# Redesigning a nanobody against the exodeoxyribonuclease 7 small subunit

The target is the exodeoxyribonuclease 7 small subunit from Alphaproteobacteria.

Target sequence: MTDLGTIEEMSFEQAMAELEKTVNRLESGDTPLDESIRLFEYGSRLKKRCEFTLKAAQEKIEKITLDANGVPEGVEEAPF

Starting nanobody, numbered sequentially rather than by an antibody scheme: EVQLVESGGGLVQAGGSLRLSCVASGIEFSLALLAWYRQPPGNERDWVATIFIDSTNYADSVKGRFTVSRDNAKNTLYLQMNSLEPEDTATYYCWDDETDIWGQGTLVTVSS

A model of the two together, with the target as the first chain:
């Protein structure tokens, strides 16, 4: 299995929830500088995870709509 | 020198509980991203749980049964394991993300 551990195993929903919590903590203004730097790094990794999972889902949806007509028709909910 | 030392492993009956400890030195403990992994006999190392500041995350197989926590004053990471099952038998390791250092491991055996 993977040795990557935590973030790379998160679903889009898990990563987004963690990202939102991380951003809220940074925006509170109560966070010490050292902690803020670590939270920012964590948030950056979470953002990359969110982008990865979202892009994969978007590509799957585009394949479905293209197969139907050969031309993108817009955003549709994925059947799976 | 960075060191992670696990303890608390042992033999426990199925359905029982056990708390593992990992004492860390040489790292910024309160700011560390720390994790527990386990290696069942003859198998690869699997992720168990992660803690970073106030955030915790768990593998699906242990959700609701295991709790990761830490005591920053003691530089100690904990894993509280409840409702143990024979498939939880493994050597448990703590791991620090920043340094990529592992502890020596502590063996947990769950008898049926």
């Amino acid at each position: 299995m993977t040795d990557l551990g935590t973030i790379e195993e998160m679903s889009f929903e898990q990563a987004m929830a963690e990202l939102e919590k991380t951003v809220n903590r940074l925006e509170s203004g109560d966070t010490p500088l050292d902690e803020s730097i670590r939270l920012f790094e964590y948030g950056s990794r979470l953002k990359k995870r969110c982008e990865f999972t979202l892009k994969a889902a978007q590509e799957k949806i585009e394949k479905i709509t293209l197969d139907a007509n050969g031309v993108p028709e817009g955003v549709e909910e994925a059947p799976f | 020198e960075v060191q992670l030392v696990e303890s608390g492993g042992g033999l426990v009956q199925a359905g029982g509980s056990l708390r593992l400890s990992c004492v860390a030195s040489g790292i910024e403990f309160s700011l560390a991203l720390l994790a527990w992994y386990r290696q069942p006999p003859g198998n690869e190392r699997d992720w168990v749980a992660t803690i970073f500041i106030d955030s915790t995350n768990y593998a699906d197989s242990v959700k609701g049964r295991f709790t990761v926590s830490r005591d920053n004053a003691k530089n100690t990471l904990y894993l509280q394991m409840n409702s143990l099952e024979p498939e939880d038998t493994a050597t448990y390791y703590c791991w620090d993300d920043e340094t990529d250092i592992w502890g020596q491991g502590t063996l947990v055996t769950v008898s049926s």

Nothing here is measured: every structure and outcome is a computed prediction.

## 1. Leu31 to Asn and Phe52 to Leu

How do the binder replacements Leu31 to Asn and Phe52 to Leu affect recognition of the target?

Result: Predicted recognition suffers, and the starting design remains the current lead.

In the binding loop CDR1, Leu31 rests against target Asp34, Glu35 and Arg38, and its backbone hydrogen bonds to Arg38. In CDR2, Phe52 covers target Arg38, Leu39 and Tyr42. The variant cannot be placed reliably. Lost nonpolar surface may be responsible, at either position or both.

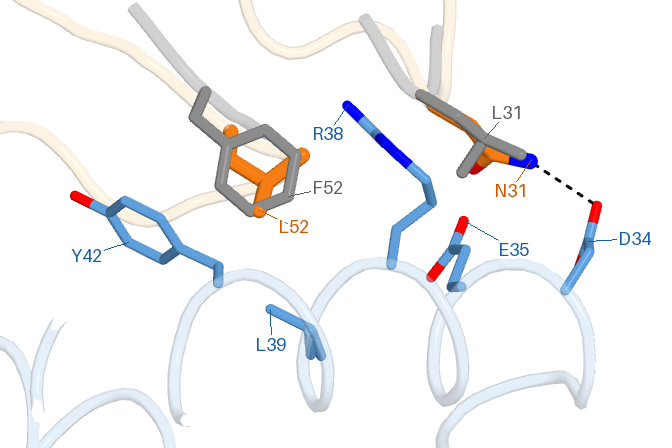
Leu31 to Asn and Phe52 to Leu, old side chains gray and new ones orange, with target Asp34, Glu35, Arg38, Leu39 and Tyr42 in blue. In every panel, a dashed line is a polar contact in that particular model; the text follows the consensus of the predictions, so the two can differ.

## 2. Thr50 to Ser, Ser55 to Ala and Thr56 to Val

Is a design with Thr50 to Ser, Ser55 to Ala and Thr56 to Val predicted to improve on the current lead?

Result: No, it is a step backward.

Among these CDR2 residues, Thr50 touches target Thr6, Ser55 hydrogen bonds to target Glu18, and Thr56 has no consistent partner. The new arrangement is uncertain, but serine lacks threonine's methyl and alanine lacks serine's hydroxyl, and either loss could matter.

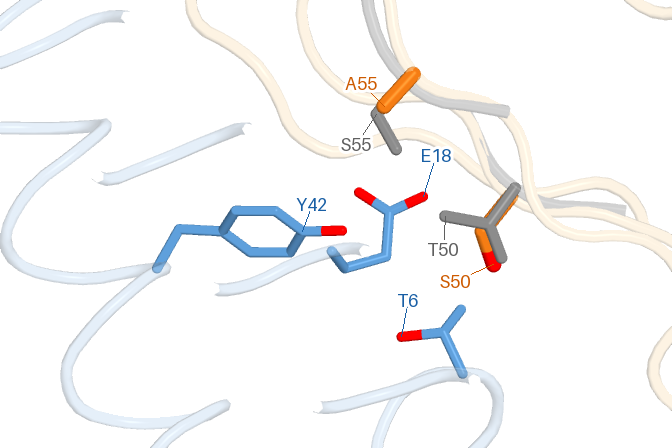
Ser55 to Ala and Thr50 to Ser, overlaid on the earlier pose, with target Thr6, Glu18 and Tyr42.

## 3. Asp100 to Gln

Assume Asp100 to Gln is introduced. Is binding predicted to drop?

Result: No, it is predicted to rise, and this design becomes the current lead.

Asp100, in CDR3, has no stable contact, and Gln100 only grazes target Asp3. Removing a negative charge near that acid may ease repulsion. Elsewhere, binder Leu33 gains packing with target Thr6 and Ile7, and binder Trp47 trades contact with target Gly5 for a hydrogen bond to Thr6. Binder Asp54 stops packing against target Arg25.

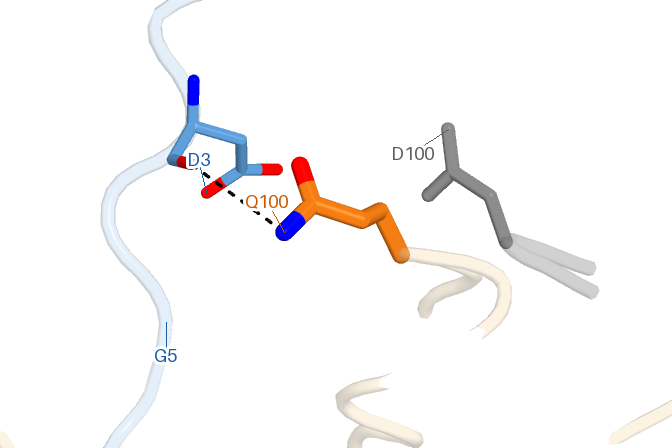
Asp100 to Gln, with target Asp3 and Gly5.

## 4. Asn57 to Asp

Does Asn57 to Asp tend to improve or spoil binding?

Result: It spoils predicted binding badly and is not kept.

Asn57, in CDR2, lies against target Met10 and Glu18 and hydrogen bonds to the latter. Aspartate has nearly the same shape, but puts a negative charge in place of a hydrogen bond donor. No dependable complex emerges, plausibly because Glu18 repels it.

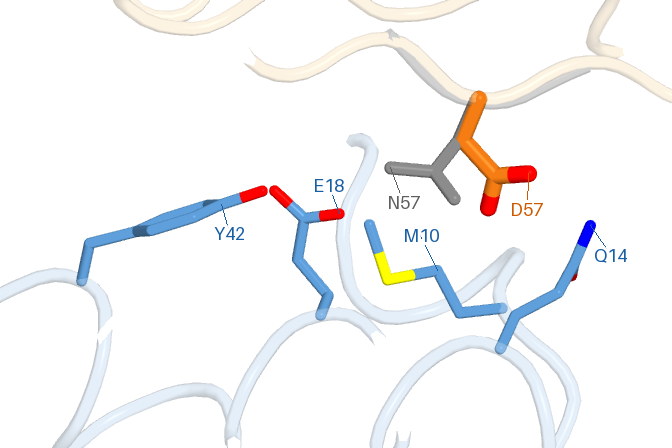
Asn57 to Asp, overlaid on the earlier pose, with target Met10, Gln14, Glu18 and Tyr42.

## 5. Asp97 to Gln

Is complex formation favoured or disfavoured by Asp97 to Gln?

Result: It is disfavoured in the prediction, so Asp97 stays.

This CDR3 aspartate forms a salt bridge with target Arg45. Neutral glutamine cannot supply that charge pairing, which probably explains the setback, although its own contacts are unresolved.

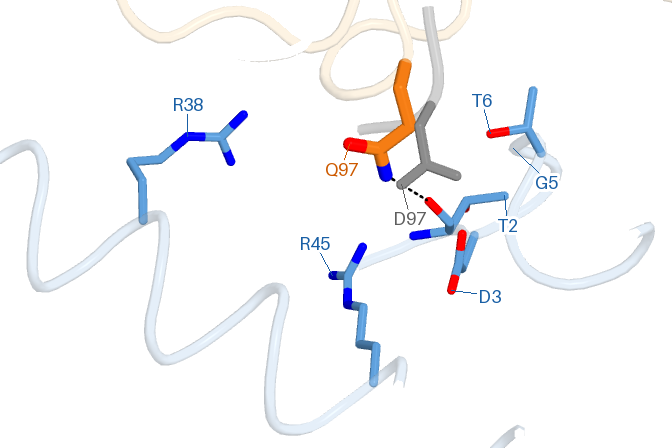
Asp97 to Gln, with target Asp3, Thr6, Arg38 and Arg45.

## 6. Leu31 to Val and Asp97 to Asn

Can Leu31 to Val with Asp97 to Asn be regarded as beneficial for engaging the target?

Result: No, the pair is predicted to be highly detrimental and is dropped.

The model finds no convincing placement. Shorter valine may not reach across target Asp34, Glu35 and Arg38 as leucine does, while asparagine removes the charge that pairs with target Arg45. Their shares of the damage cannot be separated.

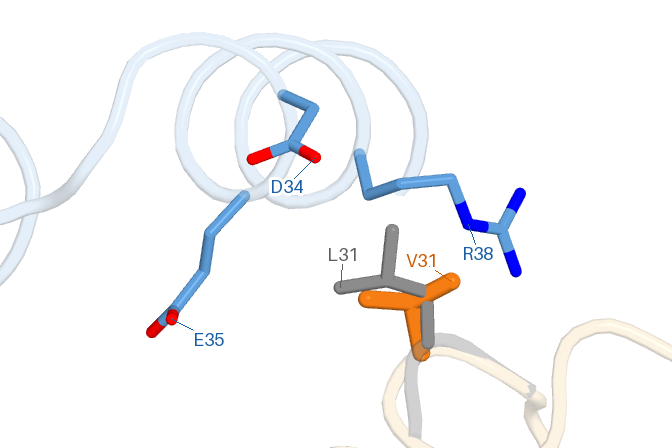
Leu31 to Val, overlaid on the earlier pose, with target Asp34, Glu35 and Arg38.

## 7. Leu31 to Asn, Phe52 to Ile and Ile53 to Leu

What happens to recognition with Leu31 to Asn, Phe52 to Ile and Ile53 to Leu?

Result: Predicted recognition suffers greatly, and the current lead stands.

The original residues together cover the target helix from Asp34 to Tyr42, with binder Ile53 against target Glu35 and Leu39. The variant's position is unclear. Making position 31 polar while removing the ring at 52 seems more disruptive than exchanging isomers at 53, but this design isolates none of them.

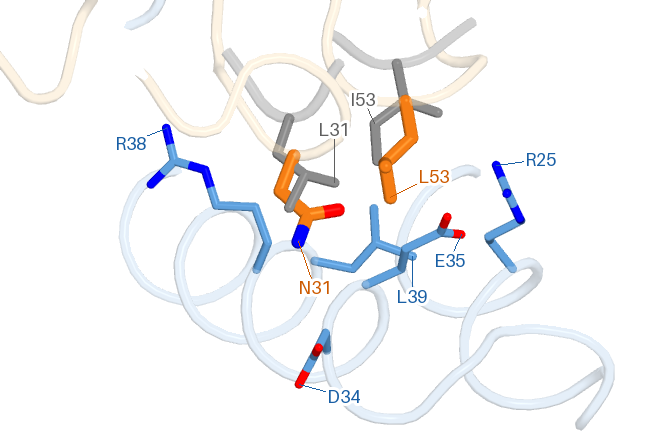
Leu31 to Asn and Ile53 to Leu, with target Arg25, Asp34, Glu35, Arg38 and Leu39.

## 8. Phe52 to Pro

Is the Phe52 to Pro design predicted to be an improvement on the current lead?

Result: No, it is a large step backward.

Here position 52 changes alone, and no trustworthy pose results. Proline lacks the broad ring that spans target Arg38, Leu39 and Tyr42. It also constrains the backbone, so a distorted CDR2 may add to the lost packing.

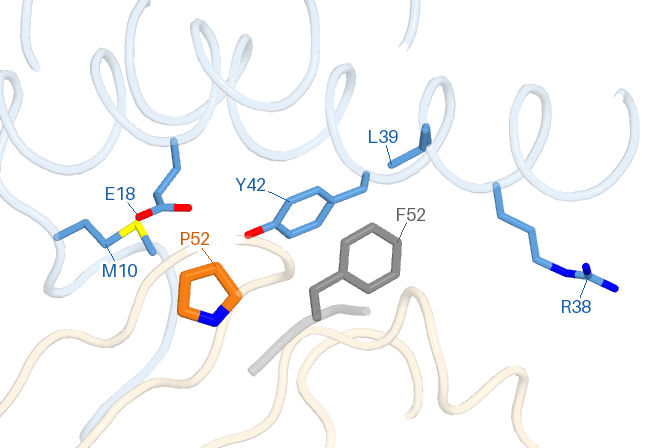
Phe52 to Pro, with target Met10, Glu18, Arg38, Leu39 and Tyr42.

## 9. Leu31 to Phe

Suppose Leu31 to Phe is introduced. Is binding predicted to drop?

Result: No, it is predicted to stay about level. The current lead keeps Leu31.

Phenylalanine still meets target Glu35 and Arg38, but loses the Asp34 contact and the backbone hydrogen bond. Meanwhile, binder Glu28 and Glu98 gain salt bridges to target Arg38. These gains and losses may roughly cancel.

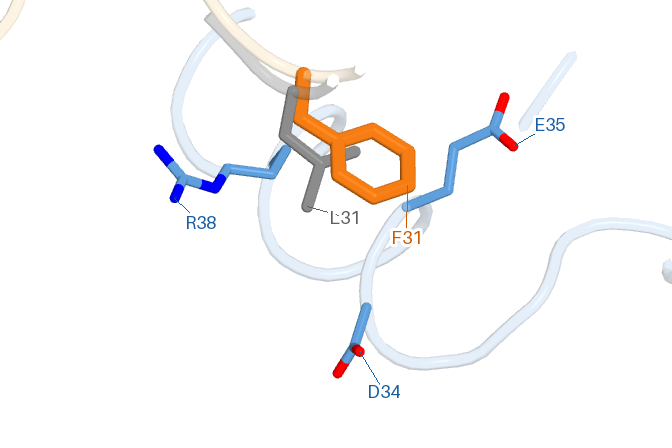
Leu31 to Phe, with target Asp34, Glu35 and Arg38.

## 10. Leu31 to Gly, Thr56 to Glu and Gln100 to Glu

Do Leu31 to Gly, Thr56 to Glu and Gln100 to Glu together improve or spoil binding?

Result: They severely spoil predicted binding, and none is kept.

Glycine removes the side chain that lies on target Asp34, Glu35 and Arg38. Glu100 restores negative charge near target Asp3, and Glu56 adds more where threonine has no regular partner. Without a reliable structure, all three remain suspects.

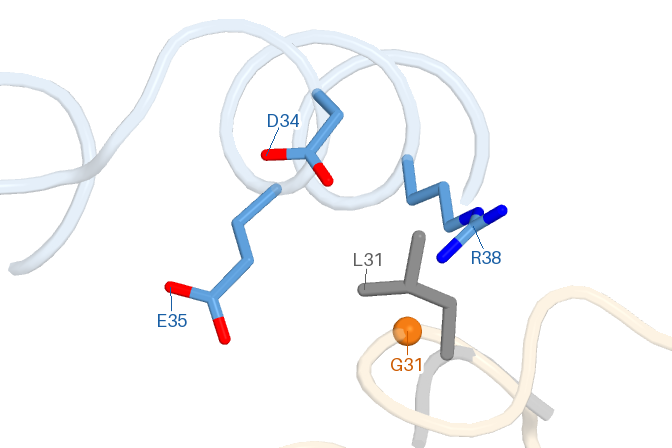
Leu31 to Gly, with target Asp34, Glu35 and Arg38.

## 11. Thr56 to Pro

Does Thr56 to Pro favour or disfavour complex formation?

Result: Formation is predicted to be favoured, making this the current lead.

Threonine makes no lasting contact, and proline only brushes target Glu18. Binder Glu98 gains a salt bridge to target Arg38, while binder Ile53 loses touch with target Leu39. Direct contact explains little here. Proline may instead steady CDR2 in a useful shape.

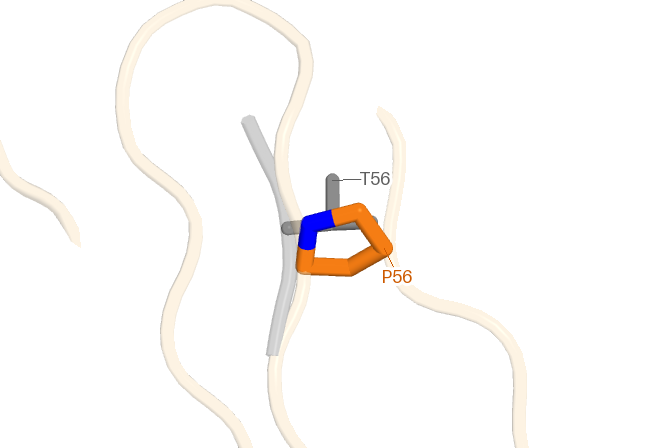
Thr56 to Pro, with no target residue near enough to be drawn.

## 12. Ile53 to Leu and Glu98 to Lys

Can Ile53 to Leu with Glu98 to Lys be considered beneficial for engagement?

Result: Yes, the pair is predicted to be beneficial, and both join the current lead.

Ile53 reaches only target Glu35, whereas leucine also meets Arg25 and Leu39. In CDR3, Lys98 gives up the salt bridge to target Arg38 and finds no steady substitute. Broader packing may outweigh that loss, or added positive charge may suit this acidic target. Leu53 also appears in design 7, which suggests its companions cause the trouble there.

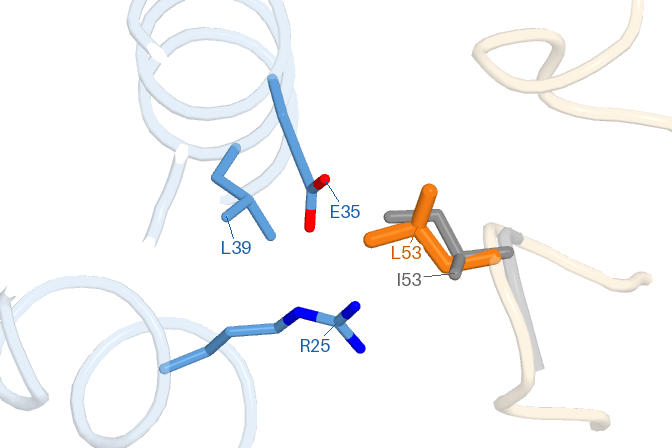
Ile53 to Leu, with target Arg25, Glu35 and Leu39.

## 13. Leu33 to Ile

What effect does Leu33 to Ile have on recognition?

Result: Predicted recognition looks essentially the same, so the current lead is unchanged.

Leu33, in CDR1, contacts target Thr6, Ile7 and Tyr42, while isoleucine keeps only Tyr42. Binder Ser55 also loses a hydrogen bond to target Lys21, and binder Asn57 its packing against target Glu18. These contacts apparently contribute little overall.

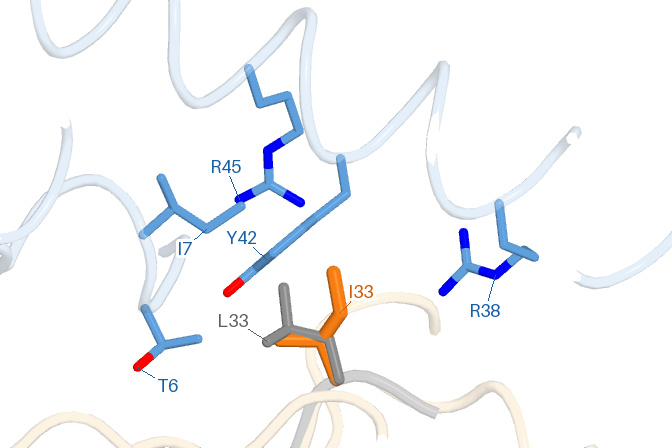
Leu33 to Ile, with target Thr6, Ile7, Arg38, Tyr42 and Arg45.

## 14. Glu28 to Lys, Leu33 to Ile and Trp95 to Phe

Is a design combining Glu28 to Lys, Leu33 to Ile and Trp95 to Phe predicted to surpass the current lead?

Result: Yes, it is an improvement, and all three are carried forward.

In CDR3, Trp95 hardly reaches target Thr6, but the smaller phenylalanine settles against it, as the binder's framework Tyr37 now does. Ile33 again keeps only target Tyr42, and CDR1 position 28 has no stable contact before or after. Binder Asn57 loses its packing against target Glu18, and binder Asp97 comes near the like charge of target Glu8.

Since Ile33 alone changes little, a better fit around Thr6 or the charge reversal at 28 may be responsible, but neither is isolated.

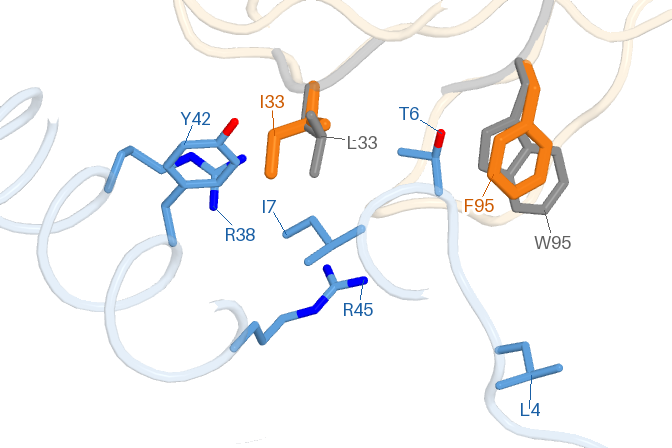
Leu33 to Ile and Trp95 to Phe, with target Leu4, Thr6, Ile7 and Tyr42.

## 15. Leu31 to Tyr, Asn57 to Ser and Tyr58 to His

Assume Leu31 to Tyr, Asn57 to Ser and Tyr58 to His are introduced. Is binding predicted to drop?

Result: Yes, it is predicted to drop sharply, and the current lead holds.

The variant has no well-defined pose. Serine may be too short to preserve Asn57's contacts with target Met10 and Glu18. Tyr58, in CDR2, makes a backbone hydrogen bond with target Gln14, which histidine could in principle retain. Position 31 tolerates phenylalanine beside target Glu35 and Arg38, so a ring alone is an unlikely explanation, though tyrosine's hydroxyl could matter.

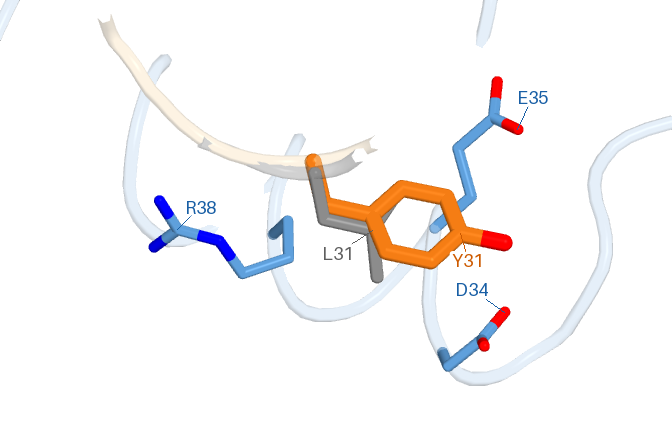
Leu31 to Tyr, overlaid on the earlier pose, with target Asp34, Glu35 and Arg38.

## 16. Ile33 to Val and Phe52 to Leu

Do Ile33 to Val and Phe52 to Leu tend to improve or spoil binding?

Result: They spoil predicted binding by a wide margin, and neither is adopted.

Both original side chains lean on target Tyr42, and Phe52 also covers target Arg38 and Leu39. Shrinking both may leave this patch poorly filled, though the modelled complex is too uncertain to show it.

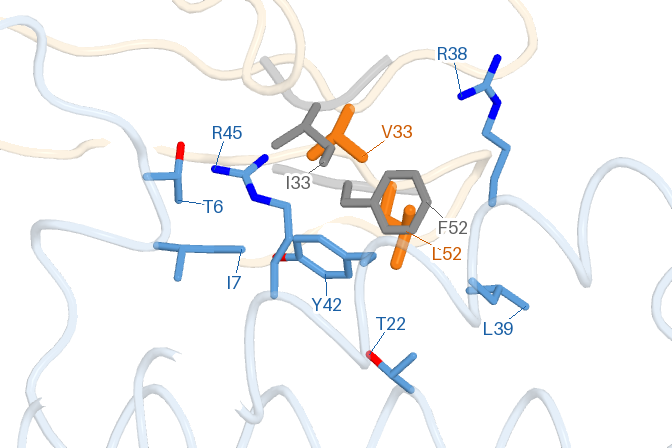
Phe52 to Leu and Ile33 to Val, with target Thr6, Arg38, Leu39 and Tyr42.

## What the target asks of a binder

Design 14 is the best overall and is predicted to bind far better than the start. It carries Glu28 to Lys, Leu33 to Ile, Ile53 to Leu, Thr56 to Pro, Trp95 to Phe, Glu98 to Lys and Asp100 to Gln.

Final sequence: EVQLVESGGGLVQAGGSLRLSCVASGIKFSLAILAWYRQPPGNERDWVATIFLDSPNYADSVKGRFTVSRDNAKNTLYLQMNSLEPEDTATYYCFDDKTQIWGQGTLVTVSS

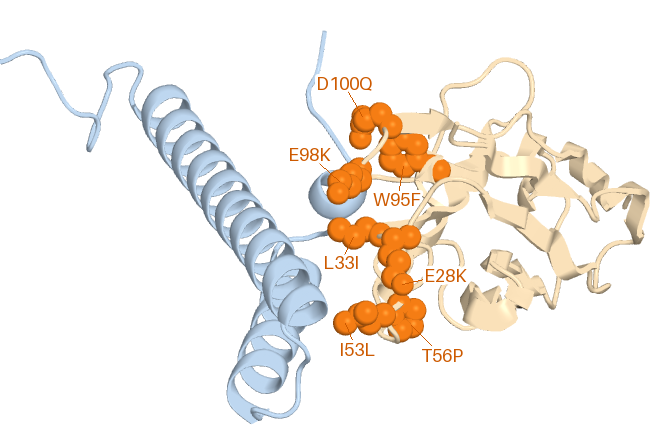
The final complex, with the target pale blue, the binder pale orange and side chains that differ from the start as orange spheres.

The predictions favour nonpolar cover for the target helix from Asp34 to Tyr42. On the binder, that means leucine or phenylalanine at 31, leucine or isoleucine at 33, phenylalanine at 52 and probably leucine at 53. Target Thr6 anchors another patch, surrounded by binder Ala35, Tyr37, Trp47, Thr50, Phe95 and Asp97.

The favoured design also matches polar partners. Binder Asp97 pairs with target Arg45, binder Asp54 pairs with target Arg25, and the binder's neutral Ser55 and Asn57 hydrogen bond to target Glu18. At the binder's margins, the predictions prefer proline at 56 and glutamine at 100, and accept lysines at 28 and 98.

They argue against an acid at binder position 57 or 100, losing the charge at 97, and proline at 52. Small or polar residues at 31 and leucine or isoleucine at 52 also look risky, though that evidence comes only from combined replacements.